Minibinder designs against EthD

The starting design is a 94-residue helical minibinder that lays two helices, part of another and its N-terminal loop against a largely helical face of the target, the ethyl tert-butyl ether degradation protein EthD from Hyphomicrobiales. Every structure and outcome here is a computed view of the interface, not a laboratory measurement.

Target sequence: MIKSIALLTRKDGMTREEFLRHWVDDHAPMALSVPGLRRYVLSLIVDEPSRADIPDQQVQADGIAELWYDDKASMQQALESPEMKALRAHGAIFIGRIKMFITEEKVIIAGGQAA

Starting design: GEEFDEEEFDEEIYEGLSEEELKEYLSEEYTDKVLDRIVDRTINLFPNPEEFLEKRTRILYKALYIVFKQLDEDEKKELVERFKERAKKKYEER

The predicted pose of the binder on its target:
């Protein structure tokens, strides 16, 4: 399982409310057509706590996008798709800075649904 | 009904598909795969079928923005109806 993590910073002069409207209301649904994508989650930042024992890292993010793929072939299928190209082009309307990480998950505790 | 707001999807930023690409995208086999993909990804988020069918036309417009602006009104209507039929089948199979 491959997971892409993107830290997103809004464009200069854009309010957080404007950014969330573009991102959550308009951008996210466009991902529903993208082939090869296993899971897509928008992580809305609600707090930025500090630890007294470890200095903060300097990061500016207004949101975190998380995309899962079964493998590298599925990720390649998505990245080459016209649907993903449209999604990325739309993202450029409201994203001022982006930092992306491609990761492999090591699952320590498997999640489950509460009954 | 609620109409798609095309001002939020500036044509200058997204150029759409060529005529050849659009024809391939709209082939019956490819379109059905895309519609099923959208249904499969959304149906579990909306367990109430009445709420899903009533409110999800708007999400279809956004999910298929790549082609929606290139379709006439009759083609859009047919696509929405095909989406609803595929969604109804999936709810009945659950």
């Amino acid at each position: 399982m491959i997971k892409s993590i993107a830290l997103l910073t809004r464009k200069d002069g854009m309010t957080r409310e404007e950014f969330l409207r573009h991102w959550v209301d308009d951008h996210a649904p466009m991902a529903l057509s993208v082939p090869g994508l296993r899971r897509y989650v928008l992580s809305l930042i609600v707090d930025e706590p500090s630890r007294a024992d470890i200095p903060d890292q300097q990061v500016q993010a207004d949101g975190i996008a998380e995309l899962w793929y079964d493998d590298k072939a599925s990720m390649q299928q998505a990245l080459e798709s016209p649907e993903m190209k449209a999604l990325r082009a739309h993202g450029a309307i409201f994203i001022g800075r982006i930092k992306m990480f491609i990761t492999e998950e090591k699952v320590i505790i498997a999640g489950g649904q509460a009954a | 009904g609620e109409e798609f707001d095309e001002e939020e999807f500036d044509e200058e930023i997204y150029e759409g598909l060529s005529e050849e690409e659009l024809k391939e995208y709209l082939s019956e086999e490819y379109t059905d795969k895309v519609l099923d993909r959208i249904v499969d990804r959304t149906i579990n988020l909306f367990p109430n079928p009445e709420e899903f069918l009533e409110k999800r036309t708007r999400i279809l417009y956004k999910a298929l923005y790549i082609v929606f602006k290139q379709l006439d009104e009759d083609e859009k209507k047919e696509l929405v109806e095909r989406f609803k039929e595929r969604a109804k089948k999936k709810y009945e199979e659950r």

Binder R37 and R41, on helix 2, hydrogen-bond to the target backbone between L32 and L37. On helix 3, binder K62 forms a salt bridge with target D26. Binder Y25 and Y30 hydrogen-bond to target E83, while the binder loop rests F9, I13 and Y14 along the target helix carrying A86 to I93. Each design makes replacements in the incumbent, the best binder so far.

Design 1. Following E8->R/Y30->F, the complex is predicted to be far less stable, and the starting design stays. Loop residue E8 sits near the like-charged target D26, but arginine finds no lasting contact in its place. Phenylalanine lacks the hydroxyl that binder Y30 offers target E83, and loop packing also thins. Either loss could contribute.

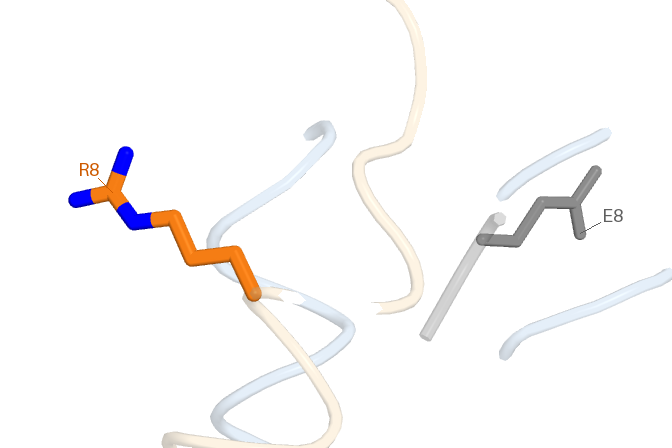
E8->R, with the old binder laid onto the new pose and no target residue near enough to draw; close-ups show old side chains gray, new ones orange and target residues blue. Dashes in these pictures mark polar contacts in a single prediction; a bond that most other predictions lack is treated as absent in the text.

Design 2. Variant Y14->F/R37->K shows a large loss in predicted affinity and is dropped. Y14 lies against target A86, and R37 bonds to the backbone of target S33, but the variant cannot be placed reliably. Lysine may be a poor substitute for arginine's longer reach, though the missing tyrosine hydroxyl could also matter.

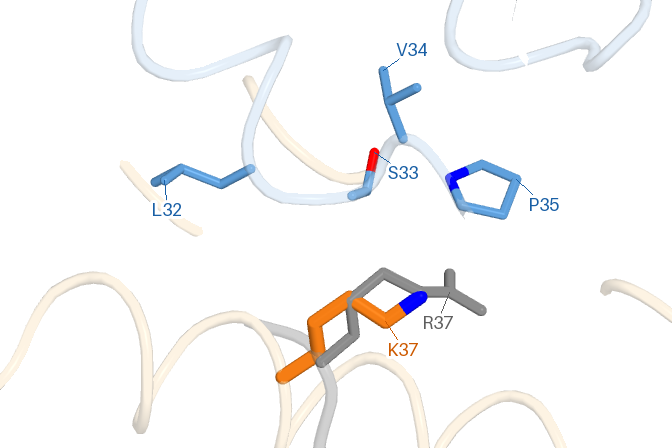
R37->K beside target L32, S33, V34 and P35.

Design 3. As modelled, V34->A/K62->Y renders the binder less sticky toward the target, so neither replacement is kept. Binder position 34 only grazes the target in either form. Tyrosine at 62 hydrogen-bonds to target D26 but gives up the salt bridge and a bond to the backbone of target D25. The pose shifts, possibly because the charge pair helps to locate helix 3.

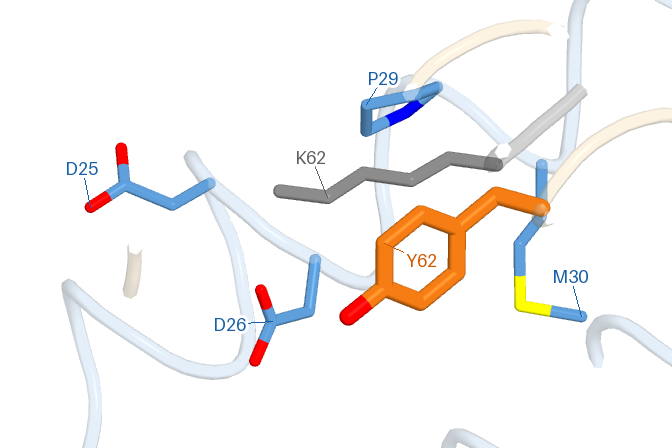
K62->Y beside target D25, D26, P29 and M30.

Design 4. The V34->A/L53->A/K62->H/I66->F change helps predicted binding and becomes the incumbent. H62 hydrogen-bonds to target D26 and stays against target P29, while position 66 trades target P82 for A86. Binder A34 hardly meets the target, and position 53 has no lasting contact. Binder L17, Y25 and Y30 add packing around target P82 to K85, although Y25 loses its hydrogen bond and the loop sheds some contacts. The larger F66 ring may fill this region better, but its share cannot be separated from the others.

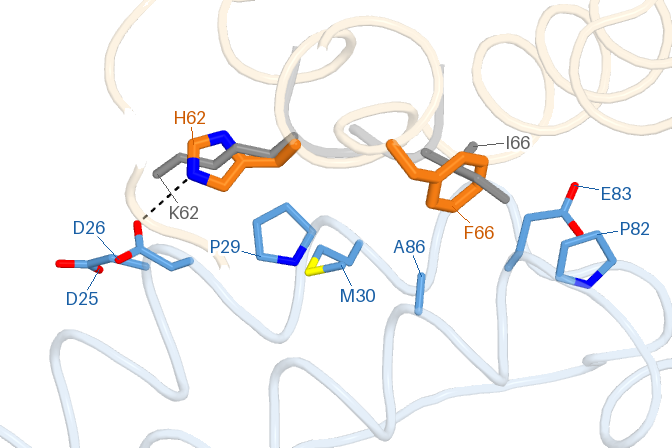
K62->H and I66->F with target D25, D26, P29, M30, P82, E83 and A86.

Design 5. The L17->R/A63->Y variant is expected to bind far less tightly than the incumbent and is discarded. Loop residue L17 rests on target P82 and K85, so arginine puts one positive charge beside another. Tyrosine at 63 touches target S33 but loses the backbone hydrogen bond to it, and binder H62 and F66 lose contacts too. Repulsion and crowding are both plausible causes.

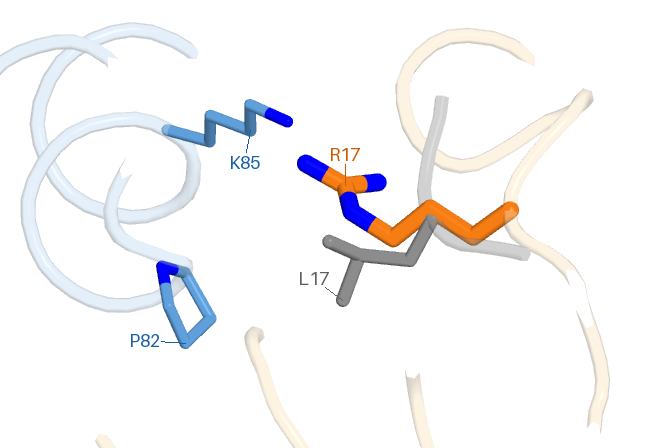
L17->R beside target P82 and K85.

Design 6. Following Y25->R/A63->N, the modelled complex is far less stable, and the incumbent stands. Y25 on helix 1 covers target P82 and E83, and the A63 backbone bonds to target S33. The variant has no trustworthy pose, so it is only an inference that the ring is missed or that asparagine obstructs this close approach.

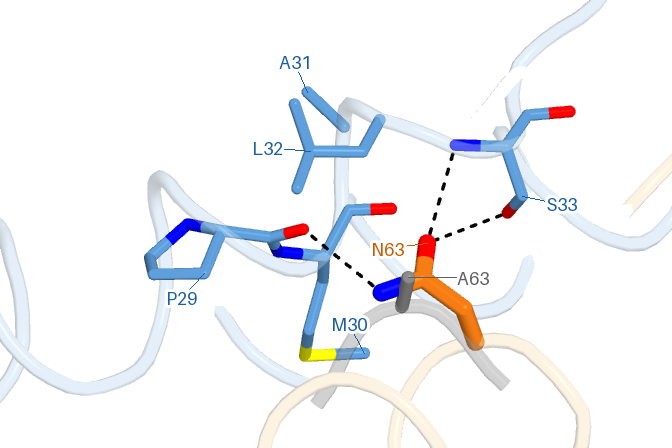
A63->N beside target P29 through S33.

Design 7. Variant A34->R/R37->K/A63->P/F66->H shows a large loss in computed affinity and is set aside. Binder R34 and K37 both lean on target S33, but R37's bond to that backbone is gone, as is the salt bridge it makes with target E83 in the incumbent. P63 keeps the backbone bond, while H66 only brushes target A86. The new packing apparently cannot repay these losses.

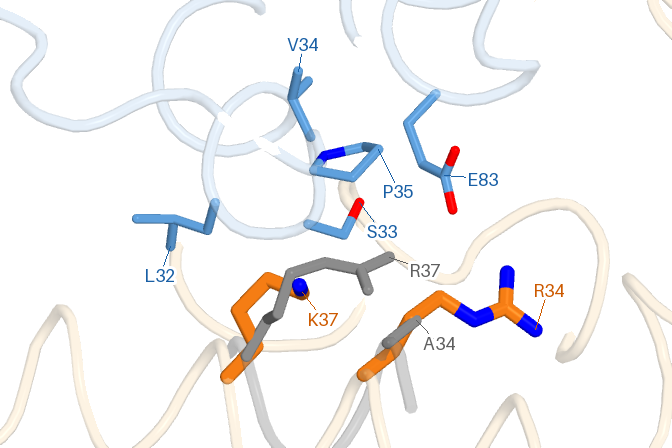
R37->K and A34->R with target L32 through P35 and E83.

Design 8. In the prediction, L17->E/Y30->P/R41->F/R58->E renders the binder far less sticky, with no dependable placement, and it is rejected. In the incumbent, R41 bonds to the backbone of target L32, V34 and L37, which a phenyl ring cannot do. R58 on helix 3 pairs with target D26, which glutamate would likely repel. Proline may also distort helix 2, so there are several suspects.

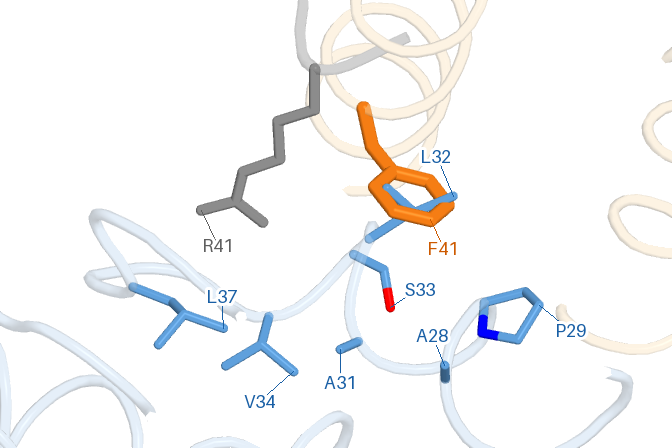
R41->F, laid onto the earlier design's pose, with target residues including L32, S33, V34 and L37.

Design 9. The Y30->E/R37->A change badly hurts predicted binding and is not kept. Both original side chains engage target E83, by a hydrogen bond and a salt bridge respectively. No reliable pose emerges, but removing both partners and placing an acid nearby is probably a poor match for that carboxylate.

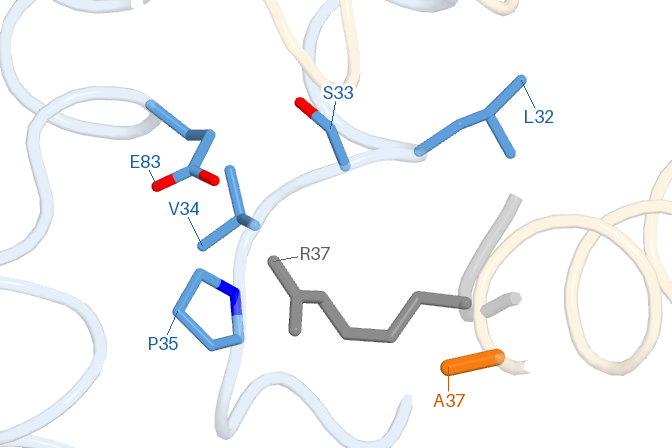
R37->A, laid onto the earlier design's pose, with target L32 through P35 and E83.

Design 10. The D10->E/F66->R variant is predicted to bind less tightly than the incumbent, which remains. Neither acid at loop position 10 holds a contact. F66 sits against target A86, whereas arginine only skims target P82 and A86, suggesting that this small nonpolar patch prefers a hydrophobic partner.

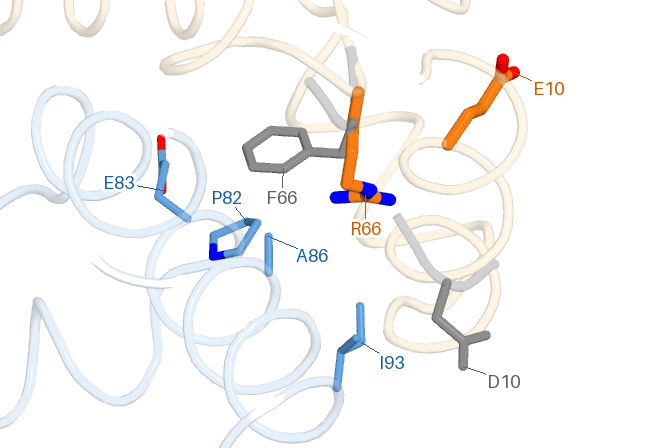
F66->R and D10->E with target P82, E83, A86 and I93.

Design 11. Following Y30->F/R41->K/H62->K/R86->K, the computed complex is far less stable, and the set is dropped. F30 keeps its packing but cannot hydrogen-bond to target E83. K41 reaches the backbone of target L32 and V34 but no longer L37. K62 gains a salt bridge with target D26 as binder R58 loses its own, and binder position 86 makes no regular contact. The missing helix 2 hydrogen bonds are a likely cost.

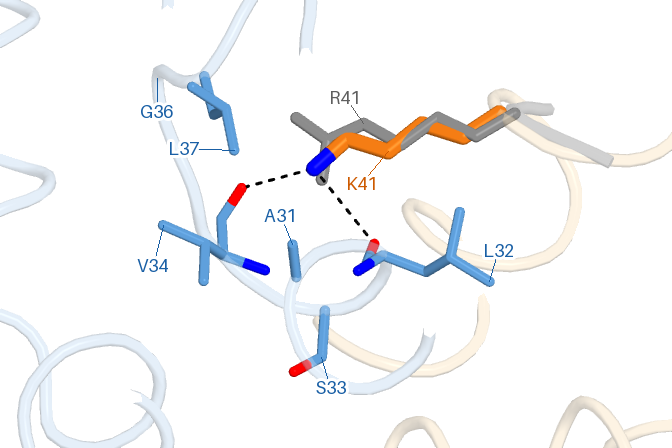
R41->K beside target A31 through V34, G36 and L37.

Design 12. Variant L17->Q/Y25->F shows a loss in predicted affinity and is not carried forward. Glutamine keeps little of leucine's contact with target P82 and K85. F25 still meets target P82 but leaves E83, which also loses its salt bridge to binder R37. Looser coverage of this target helix may explain the decline.

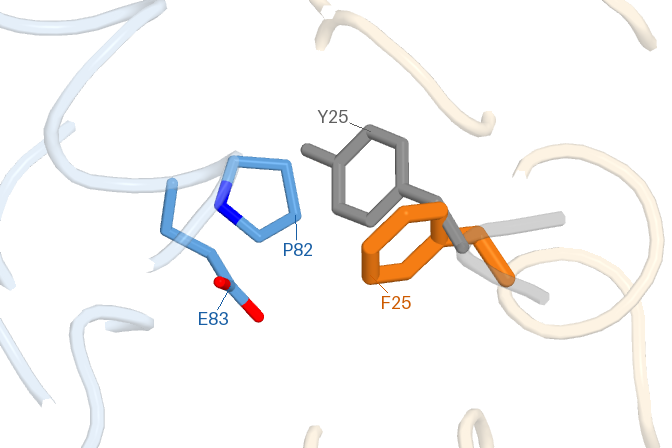
Y25->F beside target P82 and E83.

Design 13. As modelled, Y30->F/R37->W renders the binder far less sticky, and the incumbent holds. The pair removes the hydroxyl and the positive charge that face target E83, and puts a bulky ring where arginine bonds to target S33. These are plausible causes, but there is no credible pose to check them against.

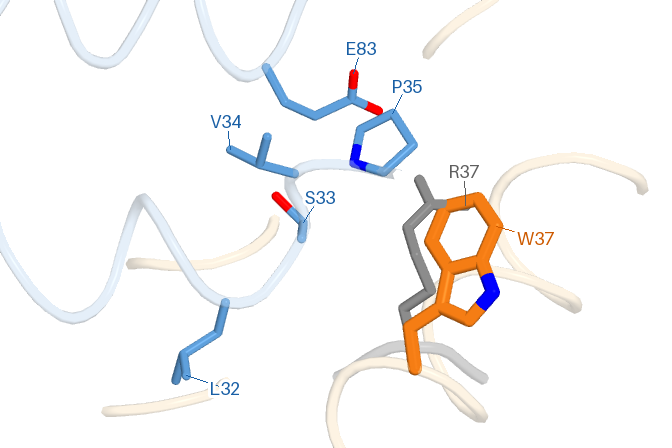
R37->W beside target L32 through P35 and E83.

Design 14. The R58->Y/A63->V change greatly hurts predicted binding and is discarded, its pose unresolved. R58 bonds to the backbone of target D25 and pairs with target D26, and tyrosine cannot supply that charge. Branched valine may also hold the binder backbone away from target S33.

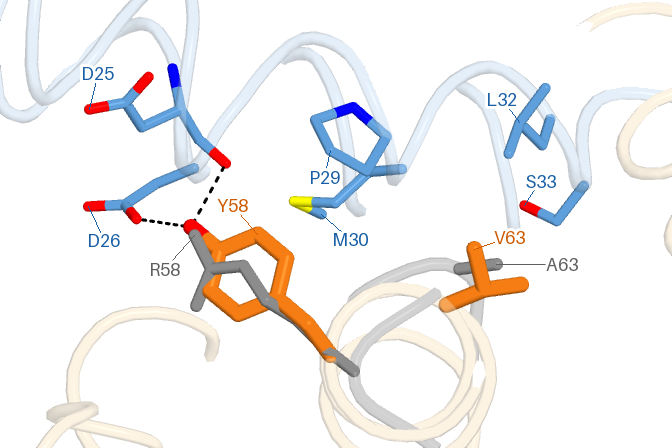
A63->V and R58->Y with target D25, D26, P29, M30, L32 and S33.

Design 15. The F4->V/L35->F variant is expected to bind more tightly than the incumbent and takes its place. Neither loop position 4 nor helix 2 position 35 keeps contact with the target, before or after. Binder E7 now lies against target H90 and the like-charged D26, while binder L17 and Y25 lose packing. The effect may be indirect, and the contacts do not clearly explain it.

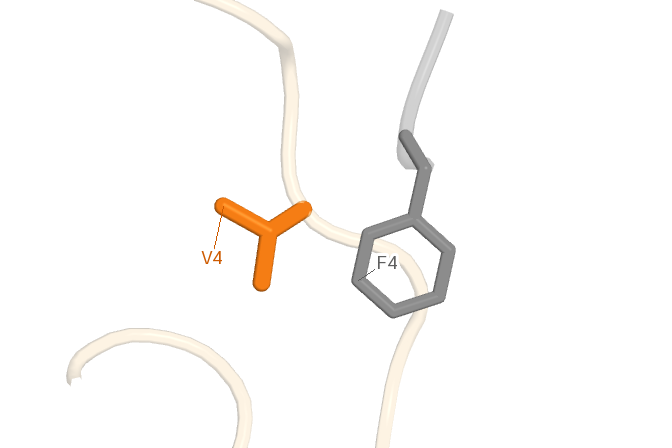
F4->V, with the old binder laid onto the new pose and no target residue near enough to draw.

Design 16. Following Y14->W/H62->K, the complex is predicted to be more stable, and both replacements are kept. Tryptophan covers target K85, A86 and A89, as tyrosine does in the incumbent, perhaps more fully. K62 exchanges histidine's hydrogen bond to target D26 for a salt bridge, while binder R58 loses its own. H62->K also appears in design 11, so it does not guarantee a gain, and neither replacement earns sole credit.

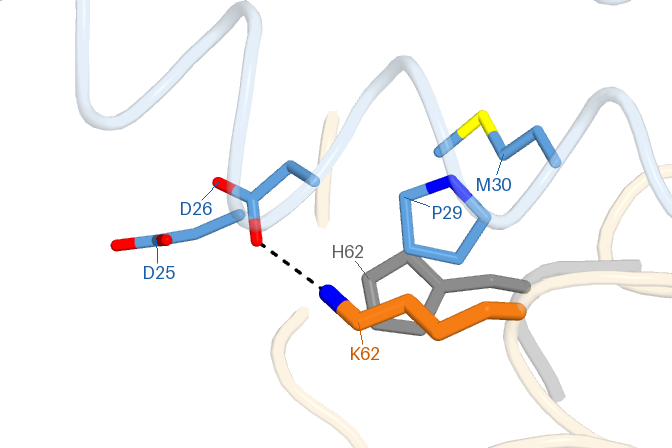
H62->K beside target D25, D26, P29 and M30.

Design 16 is the best overall, with a confidently modelled interface and far better predicted binding than the start. It carries F4->V/Y14->W/V34->A/L35->F/L53->A/I66->F, with position 62 back at lysine.

Final design: GEEVDEEEFDEEIWEGLSEEELKEYLSEEYTDKAFDRIVDRTINLFPNPEEFAEKRTRILYKALYFVFKQLDEDEKKELVERFKERAKKKYEER

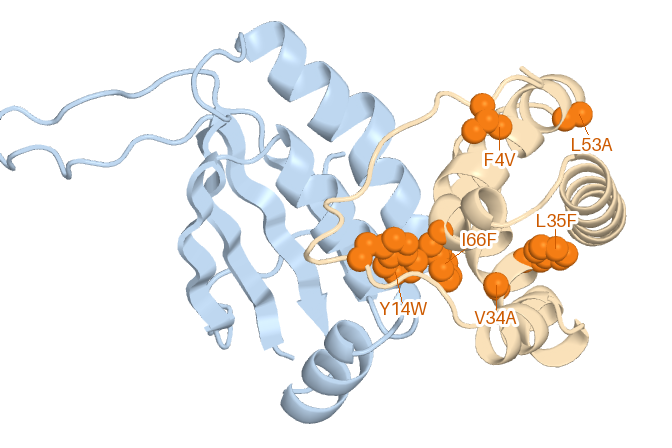
The whole final complex, with the target pale blue, the binder pale orange and side chains that differ from the start as orange spheres.

The predictions favor a binder with arginines at 37 and 41 to hydrogen-bond to the target backbone between L32 and L37, and tyrosine at 30 to join R37 at target E83. They favor alanine at 63, close against target S33, and lysine or histidine at 62, facing target D26. Along the target helix from P82 to H90 they favor aromatic packing, supplied by binder F9, W14, Y25 and F66.

Because replacements always come in groups, these preferences are inferences. The designs predicted to fare worse suggest what to avoid in the binder: removing the Y30 hydroxyl, replacing R37 or R41, enlarging A63, and putting polar or charged side chains at 17 or 66.